# Tuning a minibinder against a Bacillus CdiI immunity protein

The target is a CdiI immunity protein domain-containing protein from Bacillus.

Target sequence: MSEEFTLDKFKYFLECYFNPSMDYSDITDLAEEYRKDESVLNIKKFLYELLEIKNKEQWNAANIVIREHGMRNLNQEQIKQMVNSLIRVLNRS

Starting binder sequence: GVESLPPGERAVVLAQIEAVRAERRVVRRKYAPVMREILDLRSEAEEAQASGSPGAPATIARATGEMAERRVELAPHFAELLEYRDEIKRLYAR

Structure prediction before any mutation:
Amino acid sequence: MSEEFTLDKFKYFLECYFNPSMDYSDITDLAEEYRKDESVLNIKKFLYELLEIKNKEQWNAANIVIREHGMRNLNQEQIKQMVNSLIRVLNRS
Amino acid sequence: GVESLPPGERAVVLAQIEAVRAERRVVRRKYAPVMREILDLRSEAEEAQASGSPGAPATIARATGEMAERRVELAPHFAELLEYRDEIKRLYAR
Repeated sequence: MSEEFTLDKFKYFLECYFNPSMDYSDITDLAEEYRKDESVLNIKKFLYELLEIKNKEQWNAANIVIREHGMRNLNQEQIKQMVNSLIRVLNRS
Repeated sequence: GVESLPPGERAVVLAQIEAVRAERRVVRRKYAPVMREILDLRSEAEEAQASGSPGAPATIARATGEMAERRVELAPHFAELLEYRDEIKRLYAR
């Protein structure tokens, strides 16, 4: 069975923007770069994924993706803070 | 650390950090398209694997080879990003 909720945009952000050469303190700056450089469609899809994580409390799924694609071990509060920061930046008009 | 510097020196160091960050953004913009190609190839290989089609092994082999080529292209960009990260850390440690 094919599953639609794959977090593909989150994986992309973790590998292309928040890659292993970046620090946690860079997240807001990287989100601004994403918003500037990526298509409106991709921004909307990424925002959808982030909102699904937050609203449905998919913190374990996010943790797995961050470990596997972001090469990081973040605690749950750091994951929540990251997701909230990304939503805040990407949801600006 | 930079926080304990006299205000004039602190301002200079913070400006240096921002200048290094600007240069890092240029390199990240070169890094990202190459990584995007790698992620697209990985997705193609995963879709082929999931399909179970007779052509899947050939698709996976081609995608794997192309990903390896892009990782070679990516390596100098990643090395530059690491140098910028290290420079920013050094500046913060002043």

All structures and effects on binding here are computed predictions, and none has been checked by experiment.

## The acidic patch and the neighboring loop

The first variant makes two swaps in the starting binder, R25N and L81Y. R25, on helix 1, forms salt bridges with target D29 and E33, while L81, on helix 2, only grazes target N19, S21 and M22. The pair ranks far worse, so the starting binder remains the parent sequence. No reliable pose emerges. Lost charge pairing or a bulky tyrosine crowding the loop could be responsible, but the two cannot be separated.

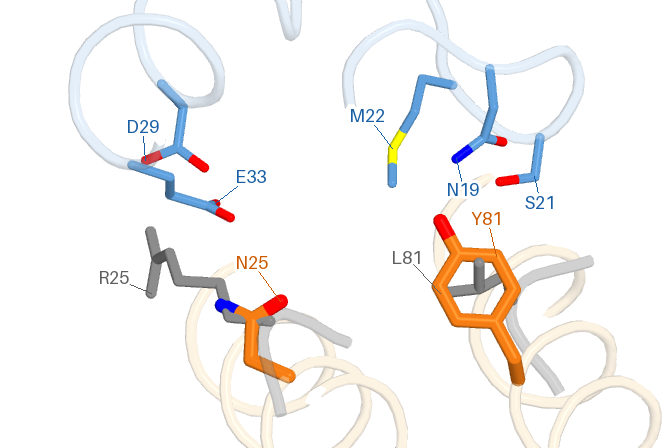
R25N and L81Y are overlaid on the parent's pose near target N19, S21, M22, D29 and E33, with old side chains gray, new ones orange and target residues blue. The close-ups each come from a single predicted structure, whose polar contacts are dashed; the discussion ignores those that don't recur across predictions.

F78V replaces a helix 2 ring that rests against target loop residues P20 and S21. This variant also ranks far worse, and its placement on the target is uncertain. Valine is probably too short to reproduce the broad contact an aromatic ring can make with proline.

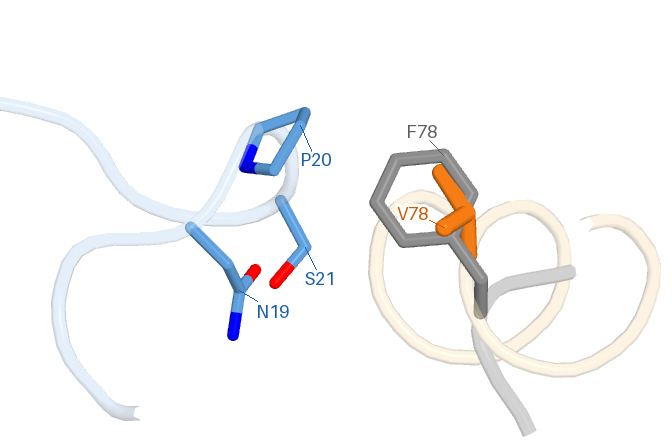
F78V is shown beside target N19, P20 and S21.

R21K changes a helix 1 arginine that only brushes target D26. It ranks better and becomes the parent sequence. K21 forms a salt bridge with target D29, and binder K89 gains another with target D23. The shorter lysine may place its charge more comfortably on this acidic surface.

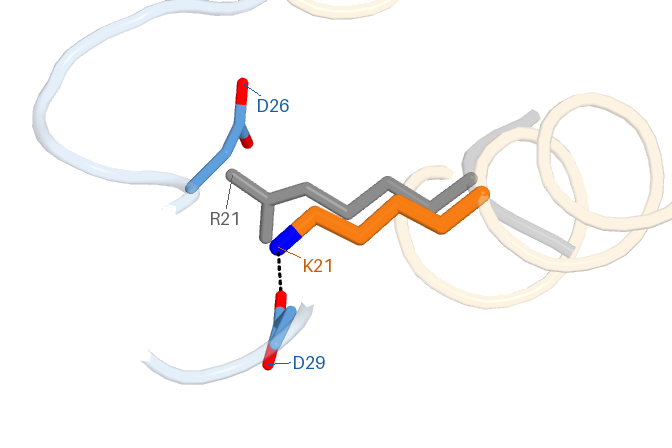
R21K appears with target D26 and D29.

R25K applies the same substitution one helical turn along, where the arginine lies against target E33. The result ranks worse, so R25 stays. Lysine still touches E33, while binder R36 gains a hydrogen bond to target Y12 and binder R85 loses contact with target D23. Arginine's longer reach and broader charged group may suit this site, though the contacts give no clear explanation.

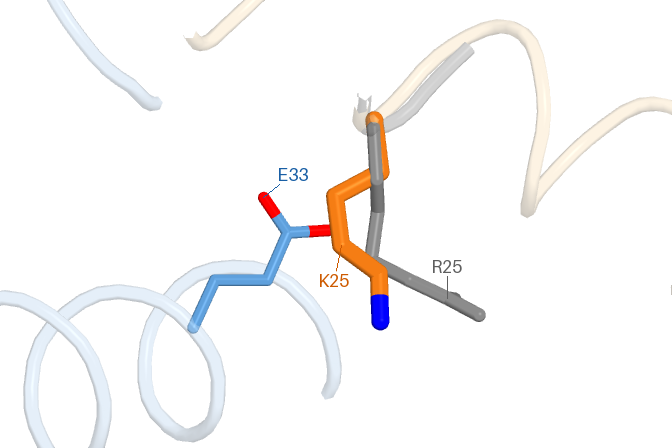
R25K is drawn next to target E33.

## Around target Y12, C16 and Y17

Y31P and R36T together replace a tyrosine touching target N19 and an arginine leaning on target Y12. The combination ranks far worse. P31 hardly reaches target E15 and N19, and T36 has no stable partner. The binder shifts, forming new salt bridges but losing those from K21 and R24 to target D29 and D26. Proline may distort helix 1, and threonine may be too short, but neither is tested alone.

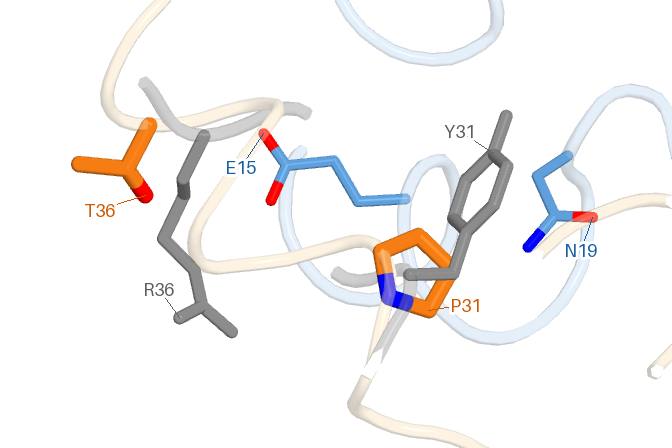
Y31P and R36T are shown near target E15 and N19, with the parent binder overlaid on the new pose.

The next variant combines A32V and L39I. A32 scarcely meets target C16, and L39 sits against target Y12 and E15. This one ranks better, and both swaps are carried forward. V32 nestles against target C16 and Y17, while I39 keeps leucine's partners. Binder R28 and Y31 gain contact with target L30 and C16, respectively, and binder R36 hydrogen-bonds to Y12, although R28 loses its salt bridge to target D37. Valine plausibly fills a gap, but the improvement belongs to the pair.

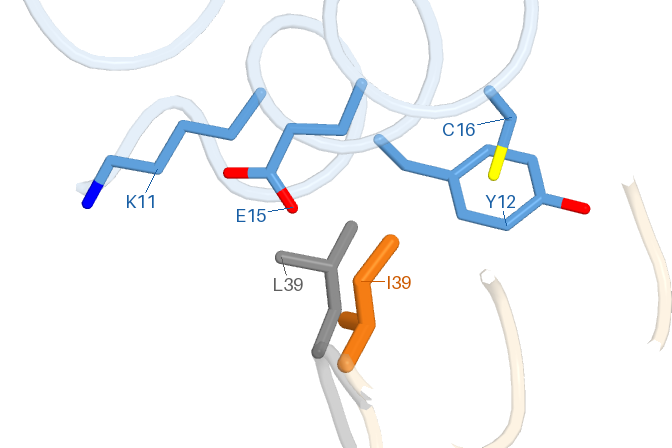
L39I is shown among target K11, Y12, E15 and C16.

Over on helix 2, K89Q neutralizes the lysine paired with target D23. The ranking is essentially unchanged, and the parent sequence keeps K89. Glutamine hydrogen-bonds to D23, which may compensate for the missing salt bridge.

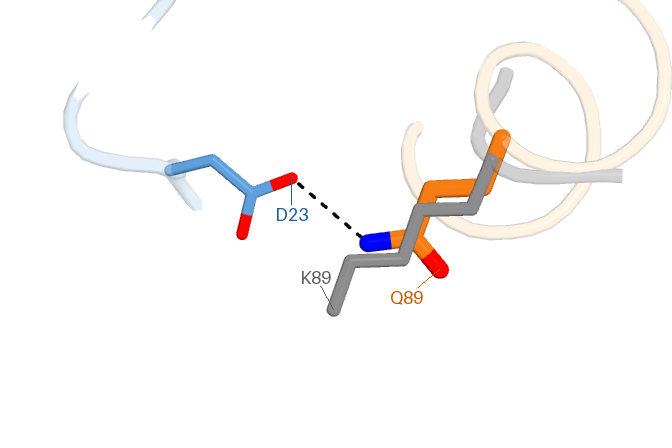
K89Q appears beside target D23.

V32L and M35I alter neighbors on helix 1, where V32 contacts target C16 and Y17 and M35 covers target E15 and C16. Together they rank worse and are dropped. L32 keeps valine's partners, but I35 holds only C16. The contacts from binder R28 to target L30, binder Y31 to C16 and binder K89 to target D23 disappear, while binder L81 settles against target S21. The larger leucine might push the helix outward, or branched isoleucine might lack methionine's reach.

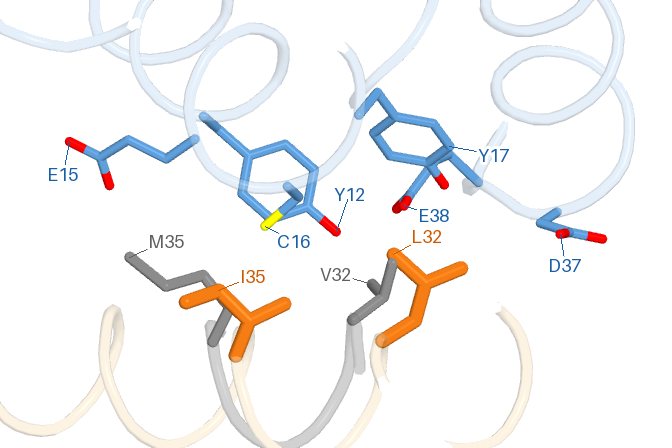
V32L and M35I are drawn with target Y12, E15, C16, Y17, D37 and E38.

## Facing target E33 and D37

R29H replaces an arginine that pairs with target D37 but also sits near the positive charge of target K36. It ranks about level with the parent sequence and is not kept. Histidine hydrogen-bonds to D37, so reduced attraction may be balanced by reduced repulsion.

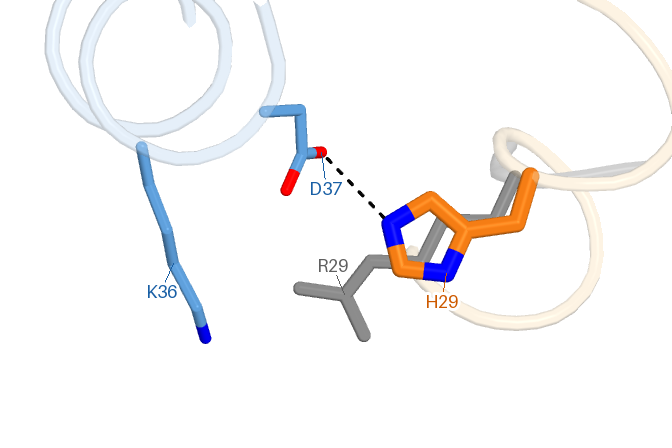
R29H is shown near target K36 and D37.

R28L changes an arginine that lies across target Y17, M22, L30 and E33 and forms a salt bridge with E33. The variant ranks better and takes over as the parent sequence. Leucine's packing narrows to M22, while binder R25 and R29 both gain salt bridges to E33. A likely reading is that a nonpolar side chain suits this partly hydrophobic spot, leaving nearby arginines to satisfy the acid. Touching more residues does not necessarily mean a better fit.

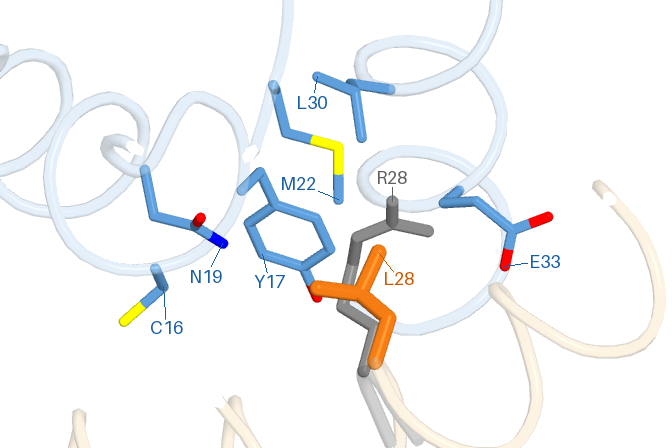
R28L appears among target C16, Y17, N19, M22, L30 and E33.

## Between the rim and the center

K89R swaps the positive residue that forms a salt bridge with target D23. The ranking hardly moves, and K89 stays. Arginine makes the same bridge, apparently with nothing to add.

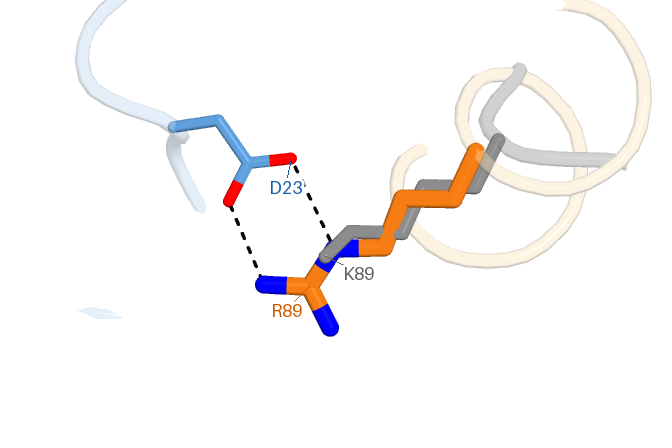
K89R is drawn beside target D23.

A45L enlarges a helix 1 residue with no persistent target contact. It ranks about the same and is not adopted. Leucine finds no partner either, presumably because this position lies beyond the interface.

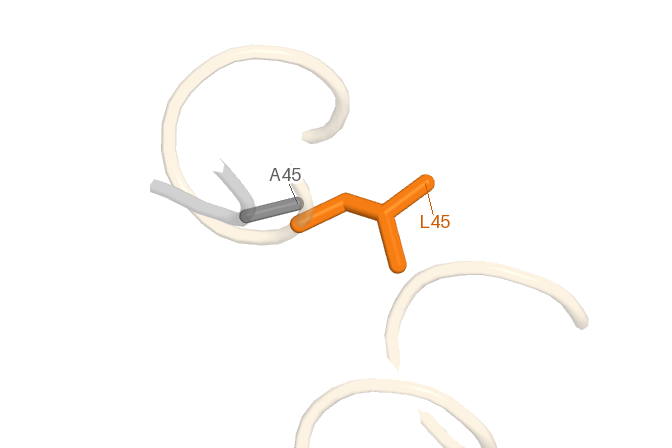
A45L is shown with no target residue close enough to draw.

I39H and L81D introduce polar side chains where I39 rests on target Y12 and E15 and L81 skims target N19, S21 and M22. The variant ranks far worse. H39 touches target Y12 and C16 and hydrogen-bonds to E15, and D81 hydrogen-bonds to S21. Despite further gains at binder R24 and L28, binder Y31 and V32 lose C16, and binder M35 loses E15. The new hydrogen bonds probably cannot repay disrupted packing or the cost of partly burying an aspartate, though either swap could dominate.

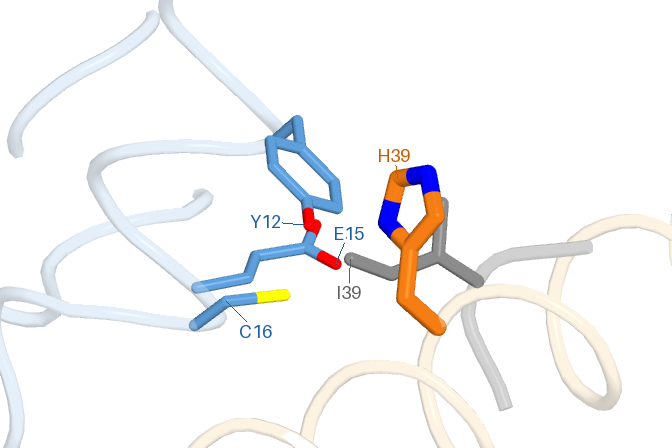
I39H is shown with target Y12, E15 and C16.

R24M and R29E remove one positive charge and reverse another. R24 touches target M22 and pairs with target D26, while R29 now pairs with target E33, still close to target K36. These swaps rank far worse, with no dependable pose to inspect. Because histidine is tolerated at binder position 29, losing that arginine alone is an unlikely explanation. Losing the D26 bridge, placing glutamate among target acids, or both seems more plausible.

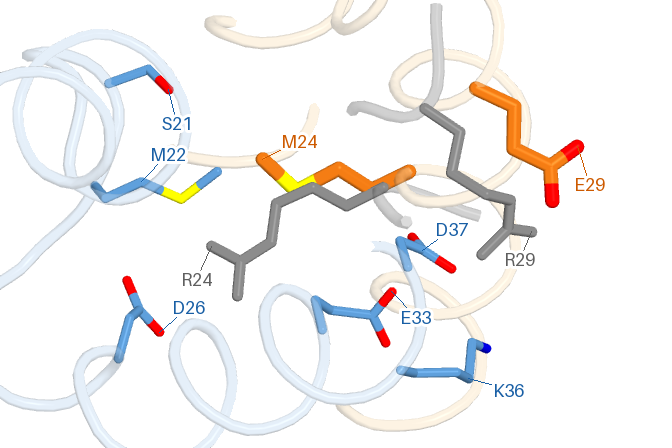
R24M and R29E are overlaid on the parent's pose near target S21, M22, D26, E33, K36 and D37.

M35Q puts an amide in place of the methionine covering target E15 and C16. The result is roughly a tie, so M35 remains. Glutamine preserves both contacts and adds a hydrogen bond to E15, suggesting that length and flexibility matter more here than being nonpolar.

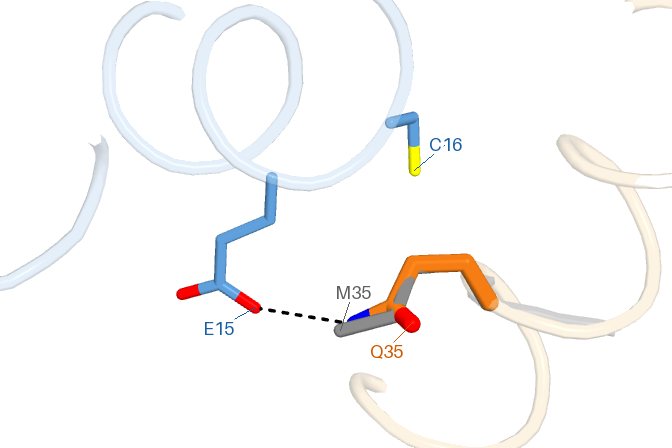
M35Q appears next to target E15 and C16.

K89H replaces the lysine of the salt bridge to target D23 with a ring. It ranks neither clearly better nor worse, leaving the parent sequence unchanged. Histidine lies against D23 and hydrogen-bonds to it. As with glutamine and arginine, a polar partner seems sufficient.

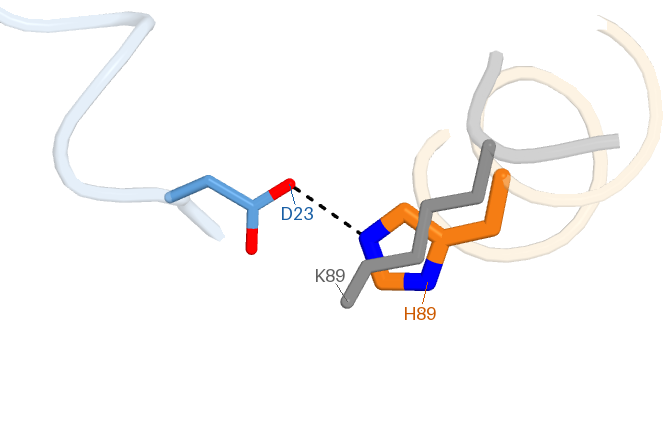
K89H is drawn with target D23.

## The whole interface

The best design overall carries R21K, R28L, A32V and L39I. It ranks far better than the start, and its interface is confidently predicted.

Final binder sequence: GVESLPPGERAVVLAQIEAVKAERRVVLRKYVPVMREIIDLRSEAEEAQASGSPGAPATIARATGEMAERRVELAPHFAELLEYRDEIKRLYAR

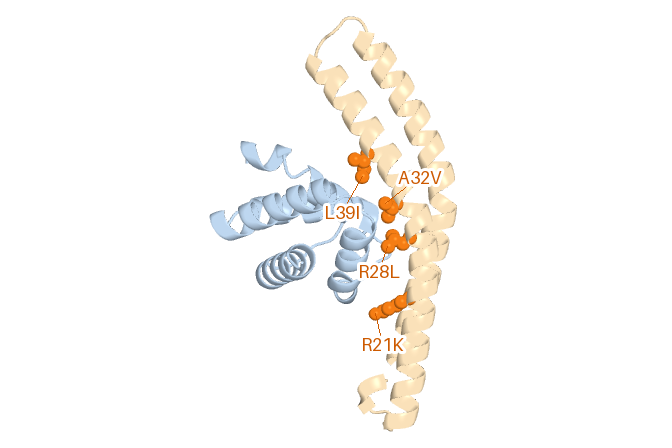
The final complex shows the target in pale blue and the binder in pale orange, with side chains that differ from the start as orange spheres.

The predictions favor a binder helix with snug central packing flanked by positive charges. In the center, L28 meets target M22, Y31 meets target C16 and N19, V32 meets target C16 and Y17, and I39 meets target Y12 and E15. Binder position 35 appears to suit a long, flexible side chain, either methionine or glutamine.

On one flank, binder K21 and R24 pair with target D29 and D26, and binder R25 and R29 share target E33. Lysine is preferred over arginine at 21, and the reverse holds at 25. On the other flank, binder R36 and R42 pair with target E38 and E15. Helix 2 covers the target's P20 and S21 with F78, assisted by L82, while binder position 89 accepts several polar partners for target D23.

The clearest single swap to avoid is shrinking the aromatic F78 to valine. With less certainty, since the evidence comes from paired swaps, the predictions also disfavor proline within helix 1, extra bulk at 32 combined with branching at 35, polar replacements at 39 and 81, and stripping positive charge from the face that meets the target's acidic patch.